The target was an IclR family transcriptional regulator from Undibacterium, with the sequence: MTKTDYTNAGQQRLLSVIRVLAGNEFDGLSLTSIAKSLNEKAPVVKRDLENLKTAGMGEQDGRTGHWRLGPKFIQIAIAHFDHVNRTESRMAELKKRYSIG

The starting design was a minibinder of 94 residues: HLTEEERARRDREDEKSVRTYEQQADRLEAIIERVAREGMTPKNAAKLLGILAALKLHVTRLHRDAGVGDIKARAKAVLRLIDALAAKVERAAQ

Predicted starting complex, target first:
Amino acid sequence: MTKTDYTNAGQQRLLSVIRVLAGNEFDGLSLTSIAKSLNEKAPVVKRDLENLKTAGMGEQDGRTGHWRLGPKFIQIAIAHFDHVNRTESRMAELKKRYSIG
Amino acid sequence: HLTEEERARRDREDEKSVRTYEQQADRLEAIIERVAREGMTPKNAAKLLGILAALKLHVTRLHRDAGVGDIKARAKAVLRLIDALAAKVERAAQ
Repeated sequence: MTKTDYTNAGQQRLLSVIRVLAGNEFDGLSLTSIAKSLNEKAPVVKRDLENLKTAGMGEQDGRTGHWRLGPKFIQIAIAHFDHVNRTESRMAELKKRYSIG
Repeated sequence: HLTEEERARRDREDEKSVRTYEQQADRLEAIIERVAREGMTPKNAAKLLGILAALKLHVTRLHRDAGVGDIKARAKAVLRLIDALAAKVERAAQ
């Protein structure tokens, strides 16, 4: 029985673009710098960046042409914090109730 | 040097961005108020300060680059709110 390979090279490359952009939110990165960092051709990476932009997860600075992560990652961080905090509060209340009872 | 069409597109995108930042700051305000009432731990304070700092970078860039005075003014108001919320988190964590 052959193990199914669900890896998609284009999807993996897009995820790698996200990782390269992380930490460069203020100044962004040039297309050339991103492509070099990933050892990829510029037109291939440009397509990835345009897909991120369409998804609201990337943006291009109109003044410099540099690329950065979009504010959707801030939205994700807020939602994650809120969920974890609310869940911890629920667990603490359940623990208090059972400990007394 | 932008054409009229390019300027209009930028301004629409900037309007969407400032609205997003306003909503994110308002949501953080509500979360911070709740967490402060429950007891602000150092761990949660650090996480919230990190999120506020990240949001501040995005809003600072918009404030610098926006071409519409209303959008610049709204971005500045969001920056003031972010700074106030960071101070509140720091005080609550003492």

The site centred on a helical stretch of the target, where Pro71, Ile74, Ala77, Ile78 and Phe81 formed a hydrophobic strip. At one end lay the polar residues Asp82, Asn85, Arg86 and Ser89; at the other, loops and strands presented Phe26 among charged residues such as Glu59, Arg63 and Arg68. The binder laid its first two helices against this surface. All complexes described here were computed models, and the binding outcomes were predictions drawn from them, not measurements. Each candidate was made from, and compared with, the best design so far, called the reference.

The first candidate changed Ala8 to Arg in the binder's first helix and Gly67 to Ser in a loop. Neither original residue had a persistent contact with the target. The prediction placed the candidate level with the reference, and the substitutions were not kept. The new side chains also stayed clear of the target, which probably explained the lack of effect.

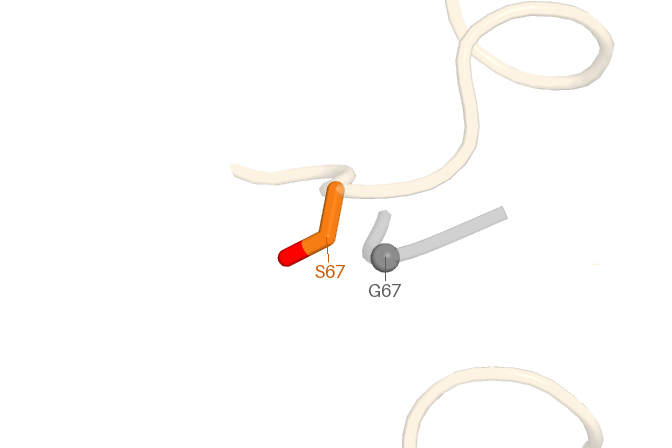
Gly67 to Ser, with the old residue in gray and the new in orange; target residues, blue in the close-ups, were too distant to be drawn here. Dashes in these pictures mark polar contacts in a single prediction; the discussion ignores those that don't recur across predictions.

Asn44 to Ile and Lys47 to Leu replaced two residues of the second helix that rested against the target's Phe81. This candidate came out behind in the prediction. Both new side chains still met Phe81, but elsewhere the binder lost contacts with the target's Ala77, Phe26 and Arg63, while gaining a hydrogen bond to its Glu59. More hydrophobic neighbours for the aromatic ring were apparently not enough to improve the interface.

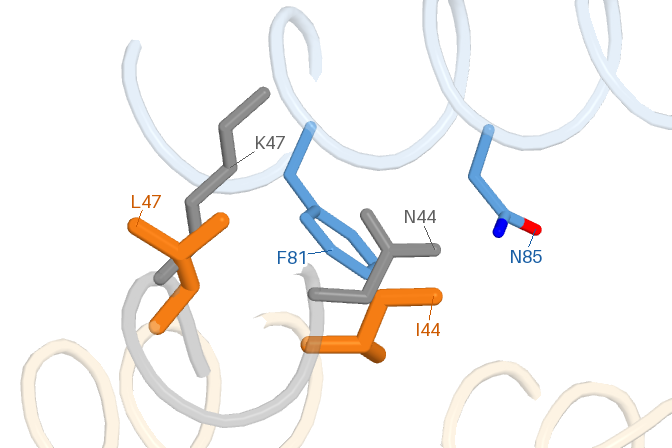
Asn44 to Ile and Lys47 to Leu, with the target's Phe81 and Asn85.

Arg10 to Leu altered a first-helix position that had no regular partner on the target. The candidate came out ahead in the prediction and became the reference. Leu10 lay against the target's Gly62, and the binder's Arg61 and Asp65 gained backbone-mediated hydrogen bonds with the target's Glu25 and Arg63 respectively, although Asp65 lost its salt bridge to Arg63. Leucine may have suited this loop because it could cover the exposed glycine without bringing a positive charge near Arg63.

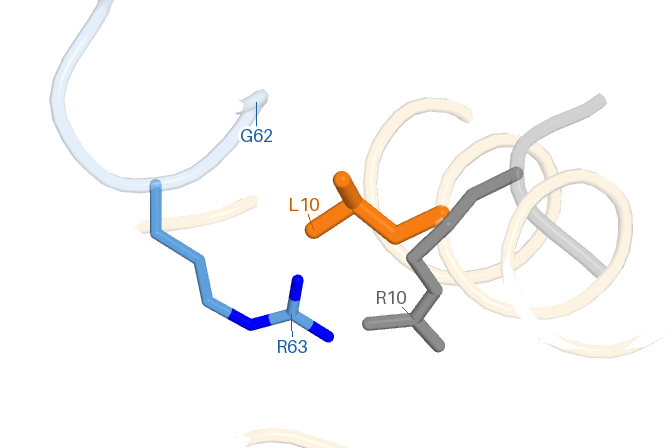
Arg10 to Leu, beside Gly62 and Arg63 of the target.

The binder's loop residue Ala66, which only grazed the target's Arg63, was next changed to Phe. In the prediction, this fell behind the reference. The ring found no lasting partner, the binder's Arg61 lost its hydrogen bond to the target's Glu25, and the binder's Arg9 came near the like-charged Lys53 of the target. The added bulk seemed to disturb the fit without contributing any packing.

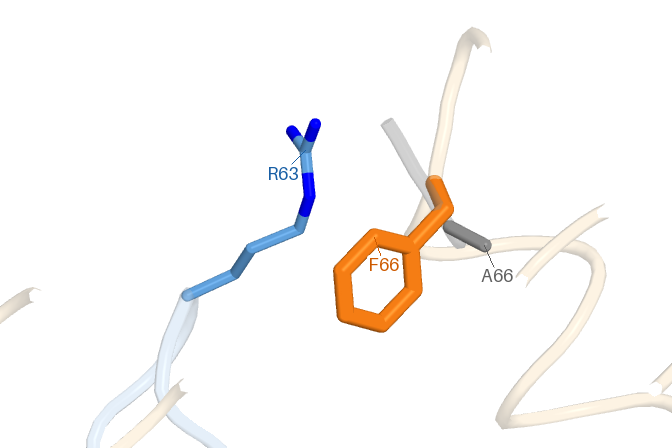
Ala66 to Phe, with the target's Arg63.

Another candidate combined Lys43 to Arg with Leu57 to Phe in the second helix. Lys43 had made no sustained contact, whereas Leu57 had sat against the target's Glu25 and Phe26. The pair came out behind in the prediction. Arg43 remained unengaged, Phe57 touched only Glu25, and the binder's His58 and Arg61 lost their contacts with that glutamate, suggesting a poorer fit against this target loop.

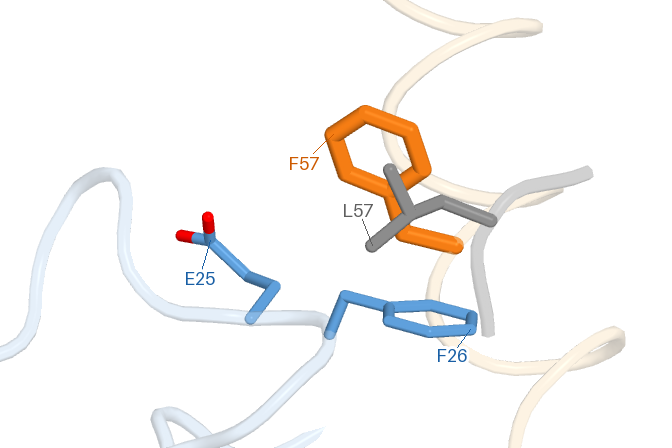
Leu57 to Phe, with Glu25 and Phe26 of the target.

Leu57 to Phe was then made alone, again replacing the leucine that touched the target's Glu25 and Phe26. The prediction put it far behind. The binder shifted on the target, Phe57 met only Phe26, and both the packing of binder Leu10 on target Gly62 and the salt bridge from binder Arg27 to target Asp82 disappeared. The ring was probably too large or rigid to fit against both loop residues. The contacts did not explain why the setback had been smaller alongside Arg43.

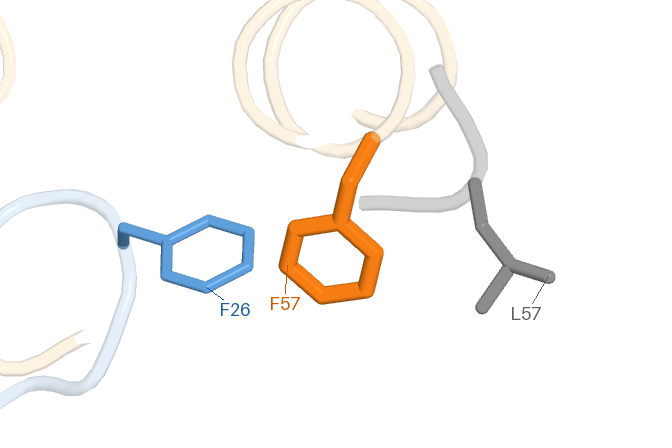
Leu57 to Phe near the target's Phe26, with the earlier binder superimposed on the new pose.

Arg61 to Asp reversed a charge in the second helix. The arginine had formed a salt bridge with the target's Glu59, hydrogen-bonded to its Glu25 backbone and lain against its Phe26 and like-charged Arg68. The candidate finished behind in the prediction. The new aspartate paired with Arg68, and the binder's Arg64 with the target's Asp61, but the arginine's other contacts were gone, as was the packing of binder Leu10 and Thr20. A favourable charge pair apparently could not replace the reach of the longer side chain.

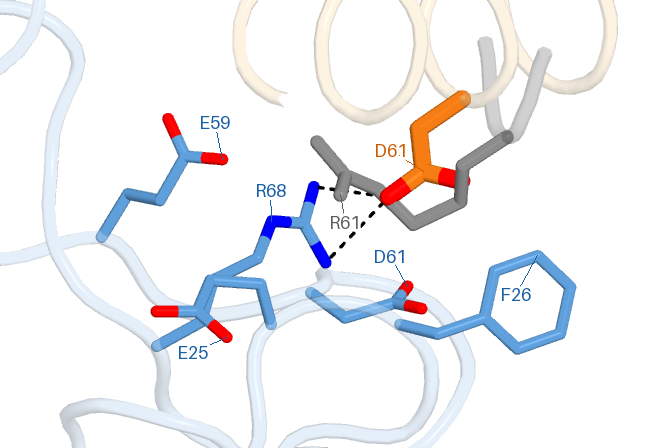
Arg61 to Asp in the binder, among the target's Glu25, Phe26, Glu59, Asp61 and Arg68.

Arg7 to Asp and Asp14 to Tyr both concerned first-helix residues near the target's Arg63, which had faced a like charge in Arg7 and formed a salt bridge with Asp14. The prediction was essentially unchanged, and the reference was retained. Asp7 made no stable contact, while Tyr14 hydrogen-bonded to Arg63. Removing a repulsion may have offset the loss of the salt bridge.

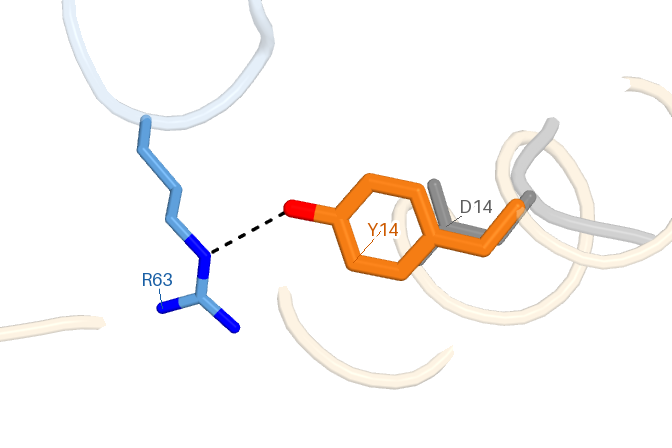
Asp14 to Tyr, with the target's Arg63.

Further along that helix, Ile31 to Phe was paired with Val35 to Ser. Both original residues had pressed against the target's Phe81, and Ile31 also against its Asp82. This candidate came out far behind in the prediction. Phe31 kept those partners and reached the target's Asn85, but Ser35 left Phe81 and merely brushed Asn85. Despite some new contacts elsewhere, the binder's Gln24 and Arg27 lost their respective holds on the target's Ile78 and Asp82. Crowding by the ring, loss of the valine's hydrophobic surface, or both could have been responsible.

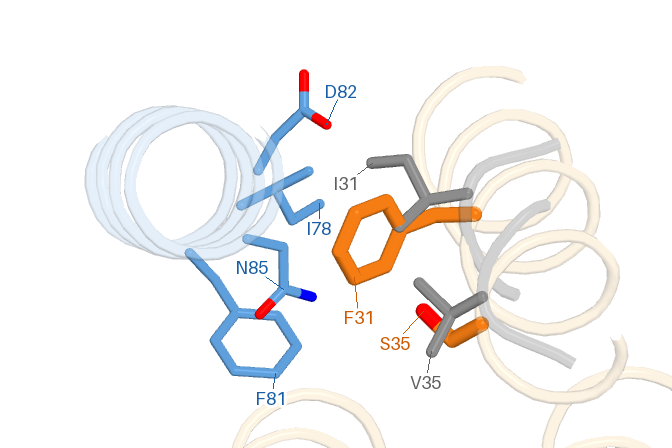
Ile31 to Phe and Val35 to Ser, with the target's Ile78, Phe81, Asp82 and Asn85.

Arg34 to Thr shortened a first-helix side chain that had formed a salt bridge with the target's Asp82, hydrogen-bonded to its Asn85 and lain alongside its like-charged Arg86. The prediction left the candidate far behind, with no reliable placement on the target. Threonine offered neither the charge nor the length for those interactions, which suggested that the arginine anchored this end of the interface.

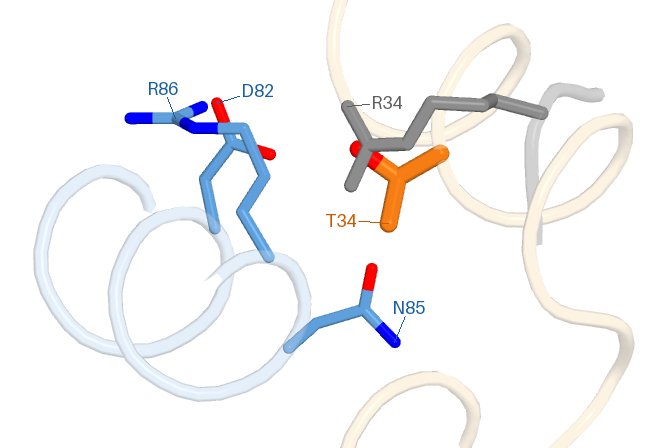
Arg34 to Thr, overlaid on the reference pose, with the target's Asp82, Asn85 and Arg86.

Tyr21 to Ile and Asn44 to Trp changed one residue in each contacting helix. Tyr21 had lightly touched the target's Pro71, and Asn44 had leaned on its Phe81. The combination came out behind in the prediction. Ile21 settled against Pro71, and Trp44 spread over the target's Phe81, Val84, Asn85 and Glu88, yet the binder's Arg61 and Asp65 lost their hydrogen bonds to the target's Glu25 and Arg63. Extra packing along the target helix may have come at the expense of the loops.

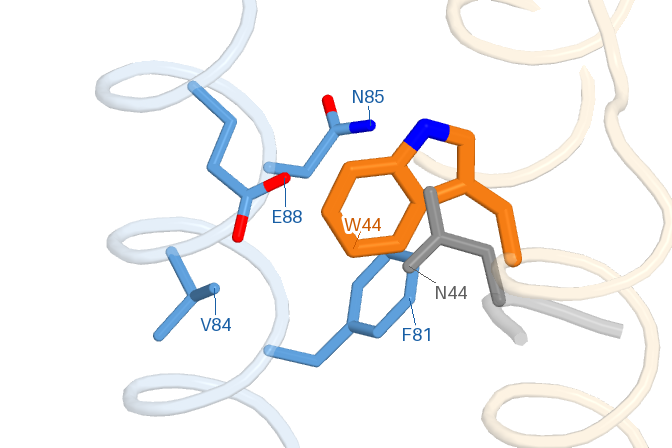
Asn44 to Trp, with Phe81, Val84, Asn85 and Glu88 of the target.

Arg27 to His replaced a first-helix residue that paired with the target's Asp82 while lying close to its Arg86. The candidate drew level in the prediction and was not carried forward. His27 rested on the target's Ile78 instead, so new packing and reduced repulsion plausibly balanced the missing salt bridge.

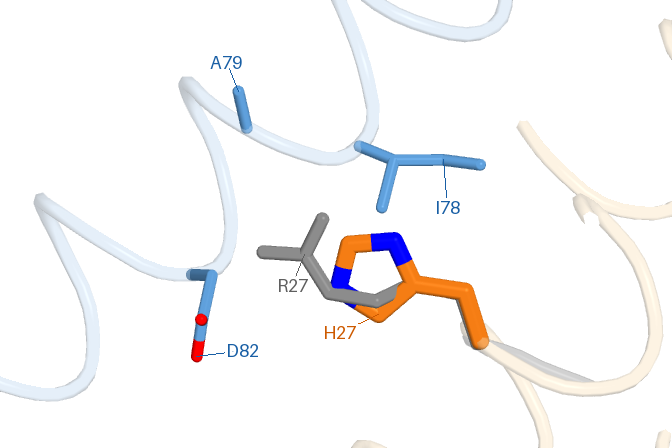
Arg27 to His, with the target's Ile78, Ala79 and Asp82.

Lys47 to Glu reversed the charge of a second-helix residue lying against the target's Phe81. This one dropped far behind in the prediction. No dependable arrangement of the complex emerged, so there were no new contacts to interpret. Glutamate may have offered less aliphatic surface to the ring, or been repelled by the target's nearby Asp82.

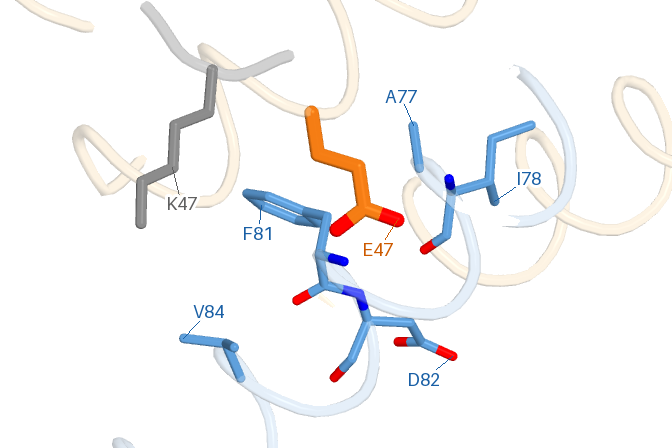
Lys47 to Glu, overlaid on the reference pose, with the target's Ala77, Ile78, Phe81, Asp82 and Val84.

Gln24 to Leu was combined with Leu57 to Ile. In the first helix, Gln24 had hydrogen-bonded to the backbone of the target's Pro71 and touched its Ile74 and Ile78; in the second, Leu57 had met the target's Glu25 and Phe26. The prediction placed this candidate ahead, and it became the reference. Leu24 gave up the hydrogen bond but nestled among the target's Ile74, Gln75 and Ile78, Ile57 kept both loop contacts, and the binder's Ala54 now reached Ile74. A nonpolar residue at position 24 plausibly suited the hydrophobic strip, although neither substitution was tested alone.

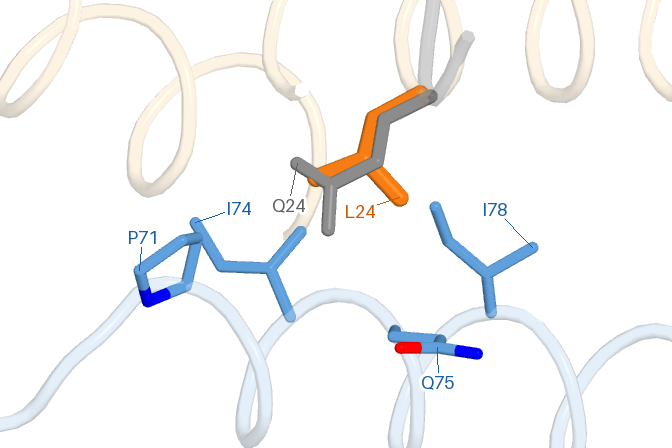
Gln24 to Leu, with the target's Pro71, Ile74, Gln75 and Ile78.

Glu38 to Ala and Ala54 to Gly trimmed a residue in each helix, the former hydrogen-bonded to the target's Ser89 and the latter touching its Ile74. The candidate came out about even in the prediction, leaving the reference in place. The hydrogen bond vanished and Gly54 scarcely reached Ile74, while the binder's Ile51 gained contact with the target's Phe81. Both original contacts seemed minor or readily compensated.

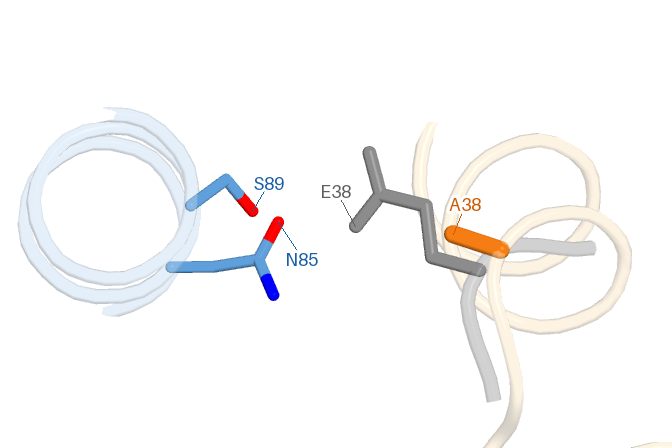
Glu38 to Ala, with Asn85 and Ser89 of the target.

Arg27 to Lys preserved the charge of a first-helix residue that, in this reference, lay against the target's Ile78. It came out far behind in the prediction, and the binder could not be positioned with confidence. The contacts offered no explanation, particularly as histidine had been tolerated here in the previous reference.

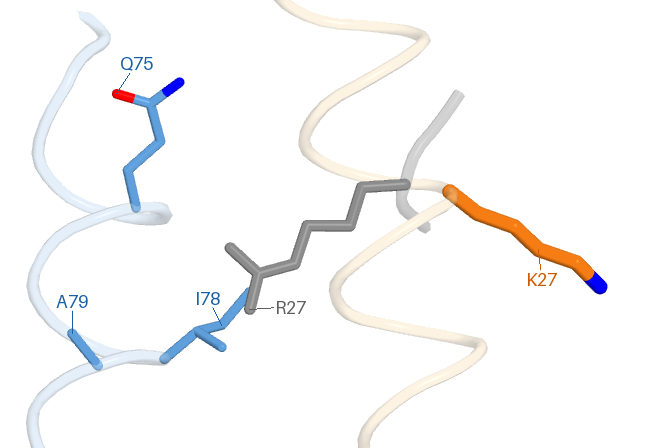
Arg27 to Lys, overlaid on the reference pose, with the target's Gln75, Ile78 and Ala79.

Asp14 to Pro and Leu24 to Ala were made together in the first helix, where Asp14 had paired with the target's Arg63 and Leu24 had covered its Ile74, Gln75 and Ile78. The candidate ended far behind in the prediction. Pro14 had no lasting contact, Ala24 only skimmed the two isoleucines, and the binder's Ala54 and Asp65 came away from Ile74 and Arg63 respectively. Proline probably strained the helix as well as removing a salt bridge, and alanine probably left a gap, but their effects could not be separated.

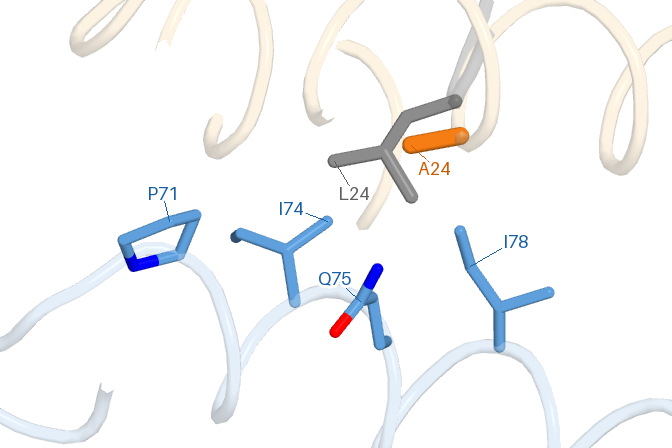
Leu24 to Ala, with the target's Pro71, Ile74, Gln75 and Ile78.

The best design overall carried Arg10 to Leu, Gln24 to Leu and Leu57 to Ile. It came out far ahead of the starting design in the prediction, with a confidently modelled interface, and had the sequence: HLTEEERARLDREDEKSVRTYEQLADRLEAIIERVAREGMTPKNAAKLLGILAALKIHVTRLHRDAGVGDIKARAKAVLRLIDALAAKVERAAQ

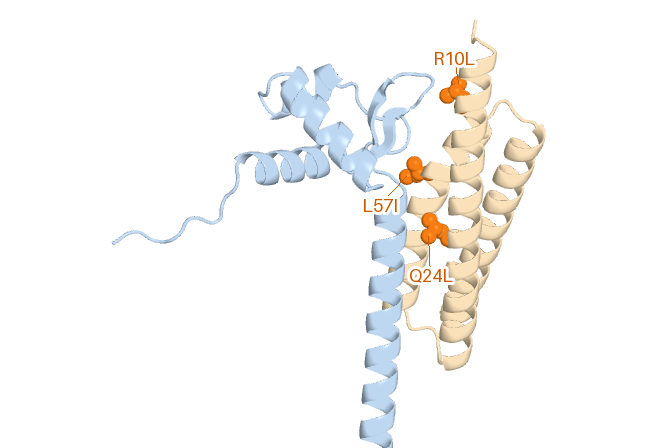
The final complex, with the target in pale blue, the binder in pale orange and the side chains that differ from the start as orange spheres.

Taken together, the predictions favoured a binder that covered the target's hydrophobic strip with medium-sized aliphatic side chains while holding both ends of the site. The binder's Leu24, Ile31 and Val35 supplied that cover, along with the unvaried Leu28, Leu48, Ile51 and Leu55, while its Asn44 and Lys47 bordered the target's Phe81. At the polar end, the preferred partner for the target's Asp82 and Asn85 was the long, positive Arg34. At the loop end, the favoured binder had leucine at position 10 against the target's Gly62, an aliphatic residue at 57 against its Glu25 and Phe26, arginine at 61, and a polar partner at 14 for its Arg63. Binder positions 38 and 54 tolerated trimming, whereas position 27 accepted histidine in one reference but not lysine in the next. The predictions argued against phenylalanine at 57 or 66, acidic residues at 47 or 61, and a short side chain at 34. Less certainly, because the substitutions came in pairs, they also disfavoured larger hydrophobic residues at 31 or 44, smaller residues at 24 or 35, and proline within the first helix.